# Minibinder design against GreA

The target is transcription elongation factor GreA from Betaproteobacteria.

Target sequence: MAKGKNYITLEGFKRLQEELSSLIRHERPKIVEVVSWAAGNGDRSENGDYIYGKKKLRQIDSRIKFLTTIIENADIIQSSENINREKIFFGAYVELFQDQKNKTLKLRVVGQHETDHDSQYISWVSPLGRSLLGREKKDTVNVNINGVHTSYTIIKIDY

Starting binder: GLEIKYQSEDSLLAVLNGRVFLVEREGGKLVALVMRVSDDDDEEDLVSNVVLVEADNFDELKRKVEERRGEIEEEVYELLMEAVKLFE

Co-folded model of the target and the binder:
Amino acid sequence: MAKGKNYITLEGFKRLQEELSSLIRHERPKIVEVVSWAAGNGDRSENGDYIYGKKKLRQIDSRIKFLTTIIENADIIQSSENINREKIFFGAYVELFQDQKNKTLKLRVVGQHETDHDSQYISWVSPLGRSLLGREKKDTVNVNINGVHTSYTIIKIDY
Amino acid sequence: GLEIKYQSEDSLLAVLNGRVFLVEREGGKLVALVMRVSDDDDEEDLVSNVVLVEADNFDELKRKVEERRGEIEEEVYELLMEAVKLFE
Repeated sequence: MAKGKNYITLEGFKRLQEELSSLIRHERPKIVEVVSWAAGNGDRSENGDYIYGKKKLRQIDSRIKFLTTIIENADIIQSSENINREKIFFGAYVELFQDQKNKTLKLRVVGQHETDHDSQYISWVSPLGRSLLGREKKDTVNVNINGVHTSYTIIKIDY
Repeated sequence: GLEIKYQSEDSLLAVLNGRVFLVEREGGKLVALVMRVSDDDDEEDLVSNVVLVEADNFDELKRKVEERRGEIEEEVYELLMEAVKLFE
């Protein structure tokens, strides 16, 4: 069981649920059929197909288990009209100026299990994500990773 | 009782005691499913005890779930039927 809070956007949760549904309803039955066929085959292809099929089934089941654990422990966070849009909270779209590099960076602060969806997504628990939470437009944050300090100025916050 | 993790017009998902319950509408078909998901990574079968039924309407879906009674624990059967009724 994962430790700590597992915040996720509604969109991210829907993607995980859709993947889980597809694995259960579509992908797994195909592999089970292959394994069953291979187990009944008495020639050399039985060993190869059976071994590969069992490996694939294990991979699918491991993914199902992983997704089930995330979904069971997920705390879905939705932006609403009631949120204070002047501050960075979970789910915010943030535009940053990288002070030392003199360039702009656009990000979204999301859950750790949805960062793979978009290269601009960062986890709310990452060093940068943690530094941004609660901050307002025009604030400057400093992020230290292994002794390397990077300064960012918050330009824009959207929900 | 079941804790619904996700529900929309087309899908209901619940997880309880290592079991995943799914009731869905896709096209003109209804699907009800339950499976066991192991909490032990070293267990030989990470997913087991799968019951999946399809139907064209809820009366048929409930009947098909009832036909699978005795294939799973009575408590799990009752939860699957509860999930179907909650989605209906």

All structures and shifts in binding described here are computed, not measured.

1. The starting binder, the first template, receives p.Leu22Lys and p.Leu46Gln. Leu22 on strand 3 touches target Ser21 and Arg25; loop residue Leu46 touches target Arg58, Asp61 and Ser62. This variant is predicted to bind less avidly than the template and is dropped. Lys22 and Gln46 hydrogen-bond to target Gln17 and Lys65 respectively, apparently a poor exchange for leucine packing.

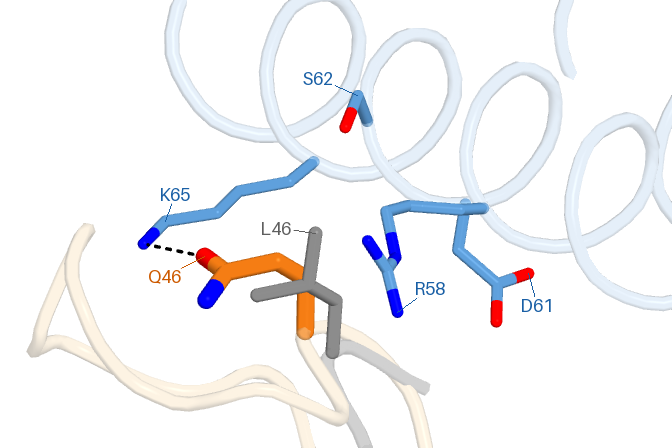
The change p.Leu46Gln (old side chain gray, new orange), with target Arg58, Asp61, Ser62 and Lys65 in blue. Dashes in these pictures mark polar contacts in a single prediction; the description keeps to bonds found in a majority of the models.

2. Next come p.Val15Ala, p.Asp41Glu and p.Val50Arg. Val15 on strand 2 meets target Thr68 and Glu72. Loop residue Asp41 bonds to target Arg58 and Lys65, while Val50 grazes target Arg28. The changes leave the predicted hold far looser. No reliable pose emerges, so contacts cannot explain why.

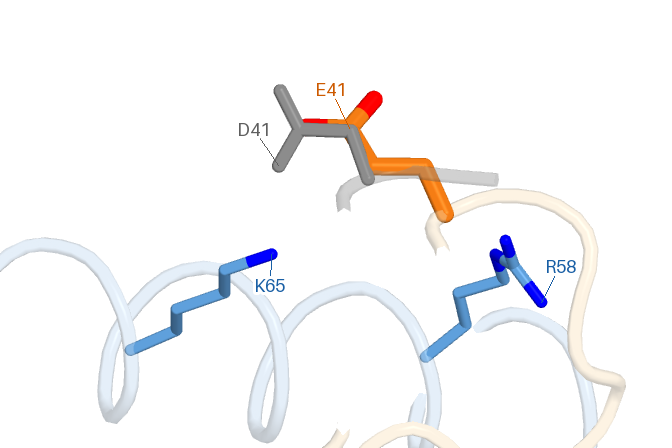
The change p.Asp41Glu, with target Arg58 and Lys65.

3. This trial pairs p.Leu13Trp with p.Asp41Gln. Leu13 on strand 2 rests against target Leu20 and Ile71. Predicted affinity decreases. Trp13 trades target Ile71 for Gln17, and Gln41 replaces the salt bridge to target Lys65 with a hydrogen bond. Either added bulk or lost charge could be responsible.

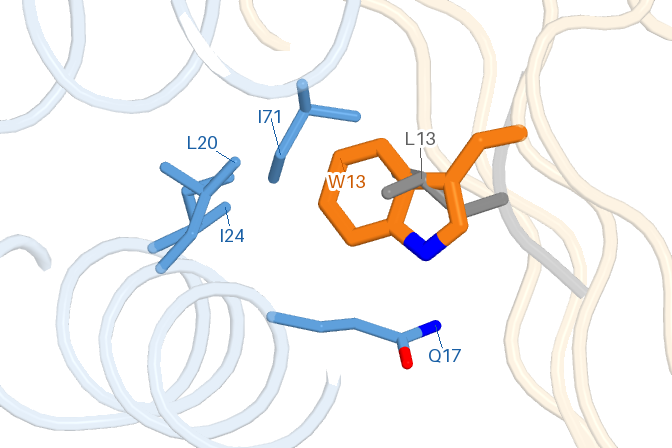
The change p.Leu13Trp, with target Gln17, Leu20, Ile24 and Ile71.

4. The changes are p.Val15Tyr, p.Val37Tyr and p.Glu44Asp. In the binder's loop, Val37 touches target Lys65 and the Glu44 backbone bonds to target Arg58. The target is expected to find this an essentially unchanged partner, so the template stays. Both tyrosines reach target Thr68 and Glu72, suggesting room for rings. Asp44 keeps the backbone bond, which needs no particular side chain.

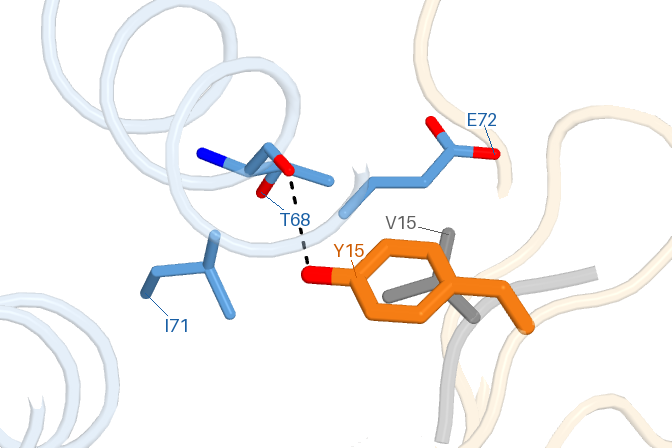
The change p.Val15Tyr, with target Thr68, Ile71 and Glu72.

5. Here p.Met35Trp accompanies p.Leu46Glu. Met35 on strand 4 lies against target Ile24 and Ile64. The target is predicted to be bound far worse than by the template. Trp35 leaves target Ile64 for Leu20 and Thr68, and Glu46 only brushes target Asp61. Crowding by the indole and repulsion between the acids are both plausible.

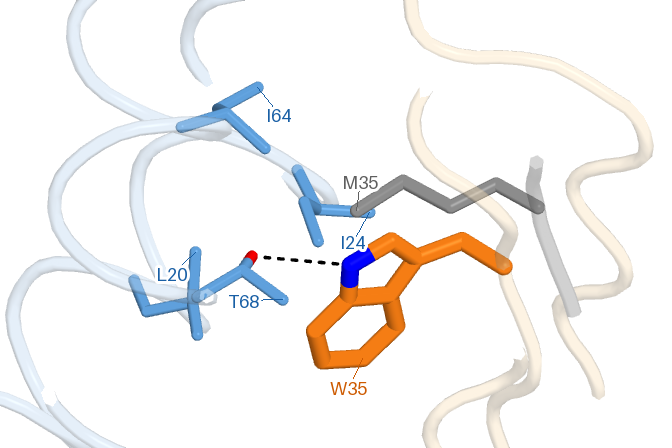
The change p.Met35Trp, with target Leu20, Ile24, Ile64 and Thr68.

6. This trial combines p.Tyr6Thr, p.Asp41His and p.Val47Tyr. Tyr6 on strand 1 touches target Phe13 and Gln17; loop residue Val47 touches target Arg28, Asp61 and Ile64. The variant is expected to bind about as avidly as the template, which stays. Thr6 hydrogen-bonds to target Gln17, His41 leans on target Arg58, and Tyr47 moves to target Val35. These contacts may offset the lost loop bonds.

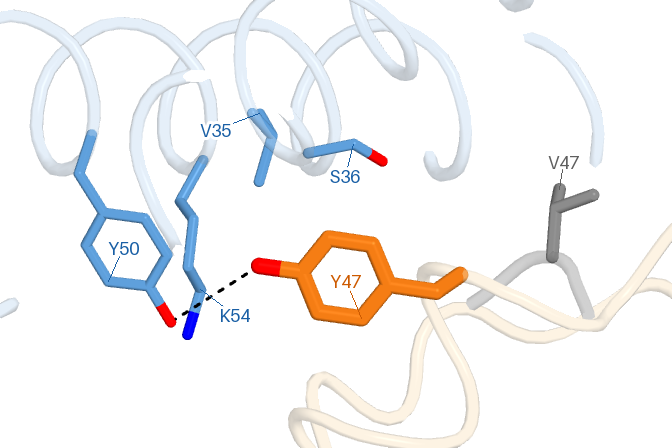
The change p.Val47Tyr, with the old binder laid onto the new pose beside target Val35, Ser36, Tyr50 and Lys54.

7. With p.Leu13Phe and p.Asp41Asn, a ring replaces the leucine facing target Leu20 and Ile71, and an amide replaces the acid facing target Lys65. The modelled hold is looser. Phe13 keeps its partners and adds target Gln17, but Asn41 disengages, and binder Glu43, Glu44 and Leu46 all lose target Arg58. Release of this loop may explain the decline.

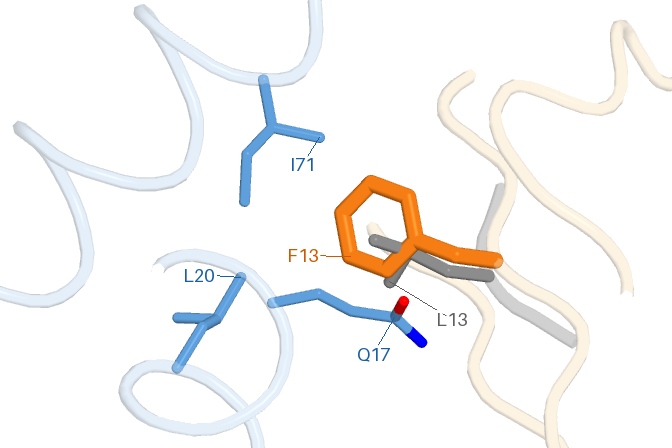
The change p.Leu13Phe, with target Gln17, Leu20 and Ile71.

8. The pair p.Ser11His and p.Val37Asp alters a strand 2 serine hydrogen-bonded to target Gln17 and the valine against target Lys65. Computed affinity decreases sharply, and the binder cannot be placed with confidence. Burying an acid where valine packed may be costly even near a lysine, though His11 could also contribute.

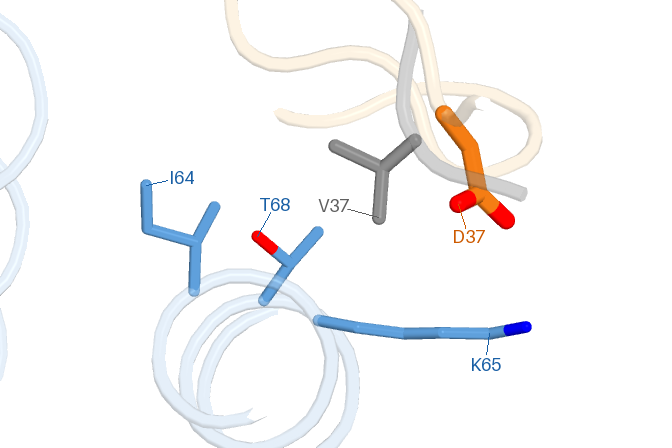
The change p.Val37Asp, with target Ile64, Lys65 and Thr68.

9. Next are p.Asn17Glu and p.Glu26Asp. Binder Asn17, in a loop, has no lasting contact; Glu26 on strand 3 forms a salt bridge with target Arg25. The target is predicted to find this a tighter partner, and it becomes the template. Asp26 keeps the bridge and Glu17 stays free. Binder Val20 and Leu33 gain target Ile24 and Arg25 respectively, while Asp41 loses its bonds. Closer sheet packing may help, but neither change can be credited alone.

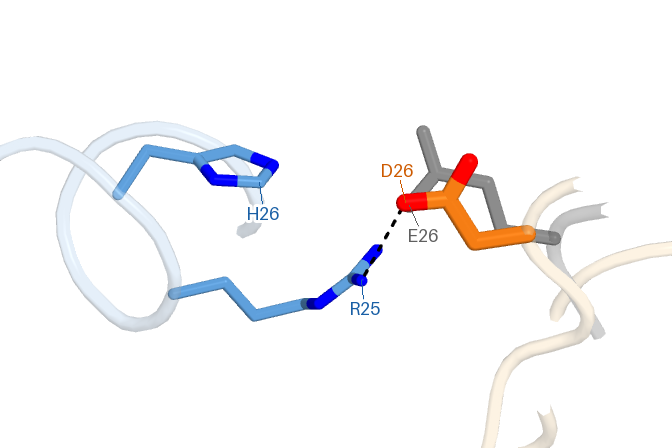
The change p.Glu26Asp, with target Arg25 and His26.

10. The new template receives p.Tyr6Leu, p.Val15Ala and p.Met35Arg. Met35 now touches target Ile24, Arg28 and Ile64. The target is expected to be bound worse than by the template. Arg35 pairs with target Asp61 but approaches the like charge of target Arg28, and Ala15 loses target Thr68. Repulsion and thinner packing may both count.

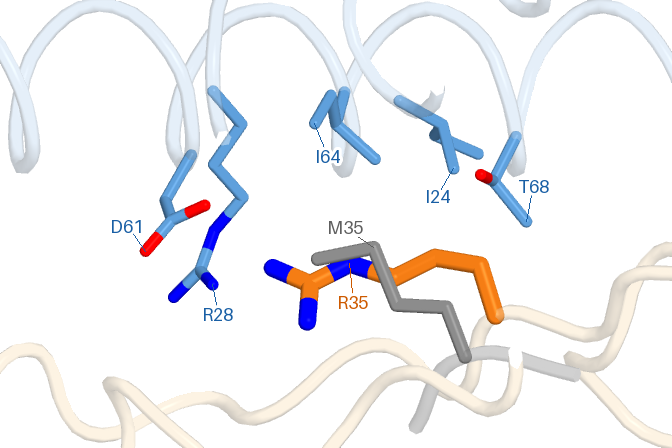
The change p.Met35Arg, with target Ile24, Arg28, Asp61 and Ile64.

11. The changes p.Tyr6Glu and p.Leu22Ile replace the ring on target Phe13 and Gln17 and the leucine on target Ser21 and Arg25. This binder is predicted to bind about as avidly as the template, which stays. Glu6 keeps both partners. Ile22 loses target Arg25, but binder Leu52 and Glu54 take it up, perhaps compensating.

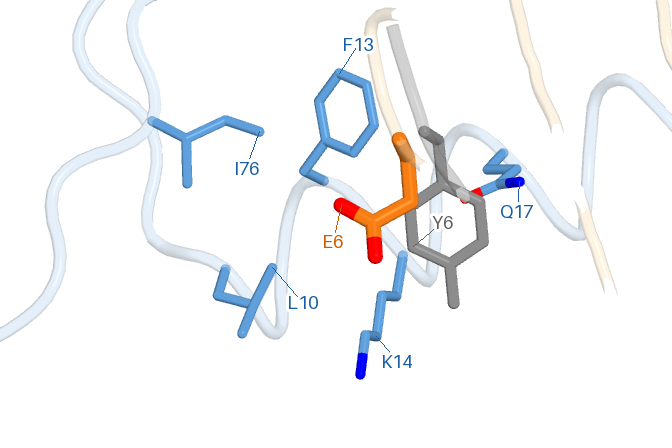
The change p.Tyr6Glu, with target Leu10, Phe13, Lys14, Gln17 and Ile76.

12. Both p.Val37Asp and p.Leu46Ala fall in the loop. Val37 touches target Lys65, while Leu46 now touches target Leu57 and bonds through its backbone to target Arg28. The predicted hold is far looser, with no dependable pose. The echo of trial 8 casts suspicion on Asp37 without isolating it.

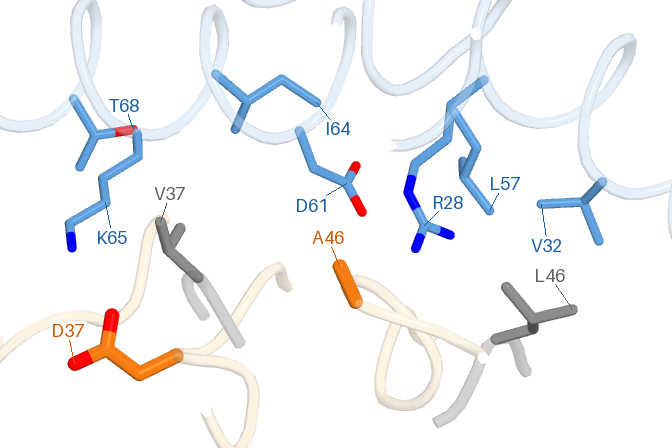
The changes p.Leu46Ala and p.Val37Asp, laid onto the earlier design's pose beside target Arg28, Leu57, Asp61 and Lys65.

13. This trial joins p.Leu13His, p.Val37Lys and p.Asp41Gln. Leu13 now meets target Gln17 and Ile71, and Asp41 only skims target Lys54 and Arg58. Predicted affinity falls steeply. Without a trustworthy pose the cause is uncertain, though Lys37 might repel target Lys65.

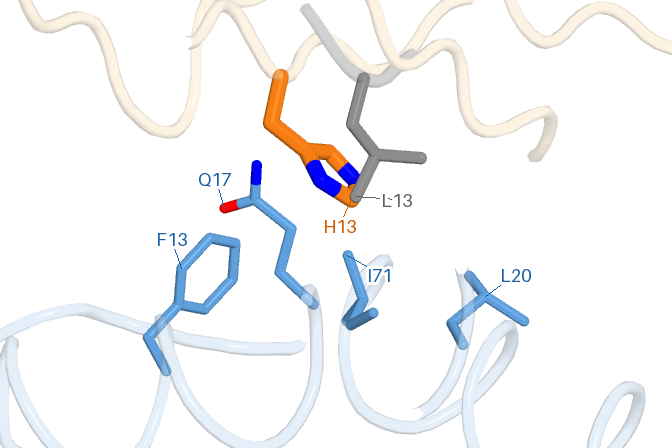
The change p.Leu13His, with target Phe13, Gln17, Leu20 and Ile71.

14. Here p.Tyr6Leu accompanies p.Leu22Ile, at the sites facing target Phe13 and Gln17, and Ser21 and Arg25. The target is expected to find this much the same partner, and the template stays. Leu6 retains target Phe13 and Ile22 moves to target Leu20, suggesting that both sites accept other hydrophobic shapes.

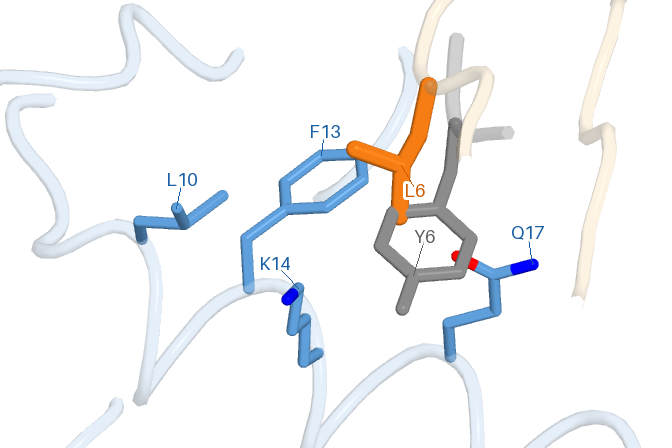
The change p.Tyr6Leu, with target Leu10, Phe13, Lys14 and Gln17.

15. Now p.Leu22Ile comes with p.Glu24Ala. Glu24 on strand 3 hydrogen-bonds to target Gln17 and Ser21 and forms a salt bridge with target Arg25. The target is predicted to be bound worse than by the template. The pose shifts and both new residues make only glancing contact. Since Ile22 is tolerated in trials 11 and 14, losing the carboxylate is the likelier cause.

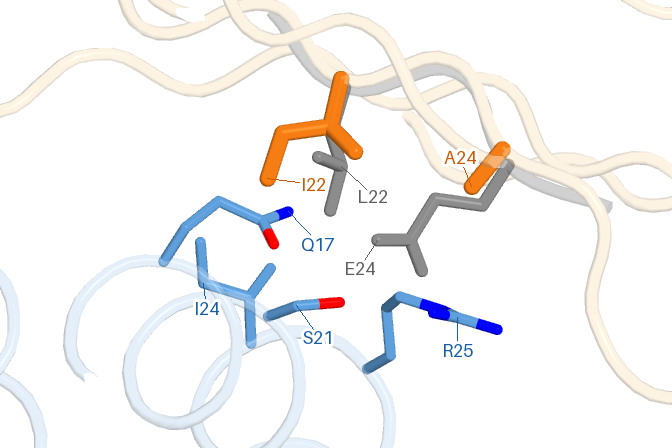
The changes p.Leu22Ile and p.Glu24Ala, with target Gln17, Ser21, Ile24 and Arg25.

16. The changes are p.Leu13Val, p.Met35Val and p.Leu52Asn. Leu13 touches target Gln17 and Ile71, Met35 touches target Ile24, Arg28 and Ile64, and Leu52 on strand 5 has no stable partner. This binder is predicted to bind far more avidly and becomes the template. In a shifted pose, Val13 meets target Phe13 and Gln17, binder Val35 keeps target Ile24, and Asn52 reaches target Arg25. Binder Lys5 gains target Phe13 and Ala74. Short, strand-favoring valines may let the sheet settle against the helices, although no change is tested alone.

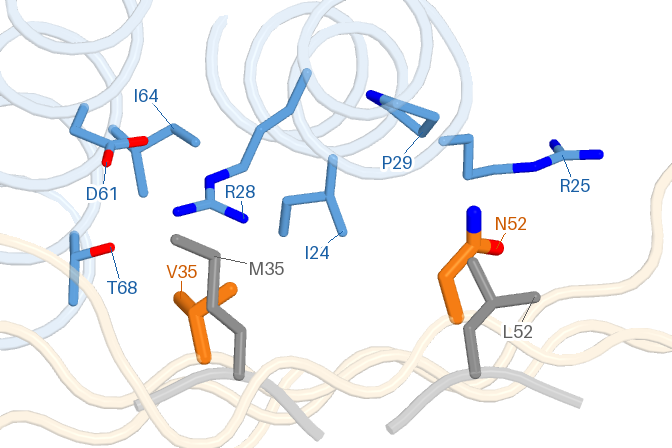
The changes p.Met35Val and p.Leu52Asn, with target Ile24, Arg25, Arg28 and Ile64.

17. This trial pairs p.Glu24His with p.Val47Ile. Glu24 bonds to target Ser21 and Arg25, and Val47 rests on target Asp61 and Ile64. The changes leave the predicted hold looser. His24 keeps target Ser21 but forfeits the salt bridge, while Ile47 adds target Arg28. As in trial 15, the missing acid is the probable cost.

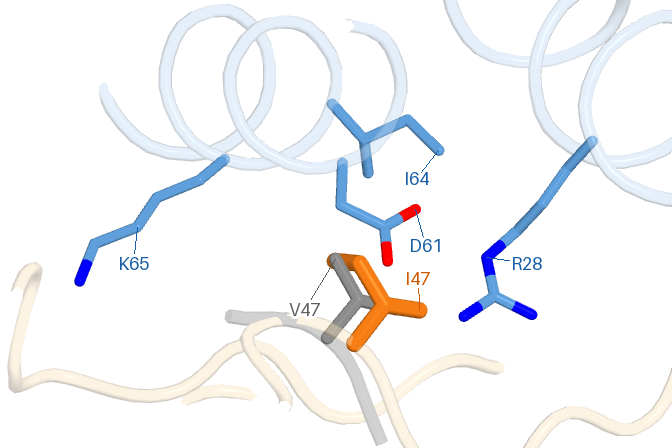
The change p.Val47Ile, with target Arg28, Asp61, Ile64 and Lys65.

The best design by prediction comes from trial 16 and carries p.Leu13Val, p.Asn17Glu, p.Glu26Asp, p.Met35Val and p.Leu52Asn. Its interface is confidently modelled, and its computed binding is far better than the starting binder's.

Final binder: GLEIKYQSEDSLVAVLEGRVFLVERDGGKLVALVVRVSDDDDEEDLVSNVVNVEADNFDELKRKVEERRGEIEEEVYELLMEAVKLFE

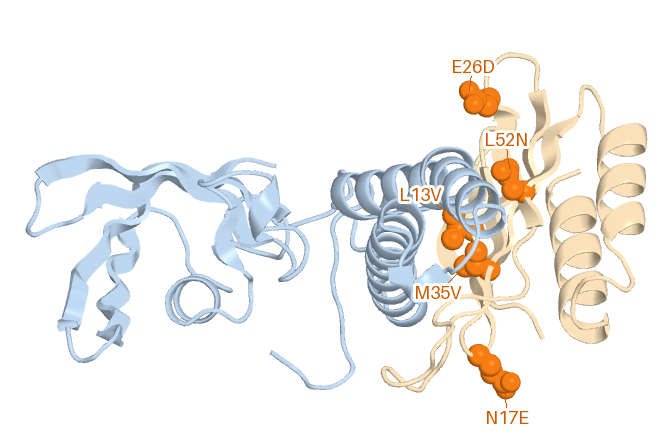
The final complex, with the target pale blue, the binder pale orange and side chains that differ from the start as orange spheres.

The predictions favor a sheet of compact hydrophobic side chains against the target's helices: valines at binder positions 13, 20 and 35, leucine at 33, and leucine or isoleucine at 22. They also favor acids around target Arg25, supplied by binder Glu24, Asp26 and Glu54. In the binder's loop, Val37, Leu46 and Val47 provide packing, backbone groups hold target Arg58, and Asp41 pairs with target Lys65, although that bridge appears dispensable. Binder Lys5 bonds to the target backbone at Glu72 and Ala74, while position 6 tolerates varied side chains against target Phe13.

The predictions disfavor rings at binder position 13, tryptophan or arginine at 35, either charge at 37, alanine at 15, lysine at 22, and loss of Glu24 or Leu46. Each of these lessons is inferred from changes made in combination.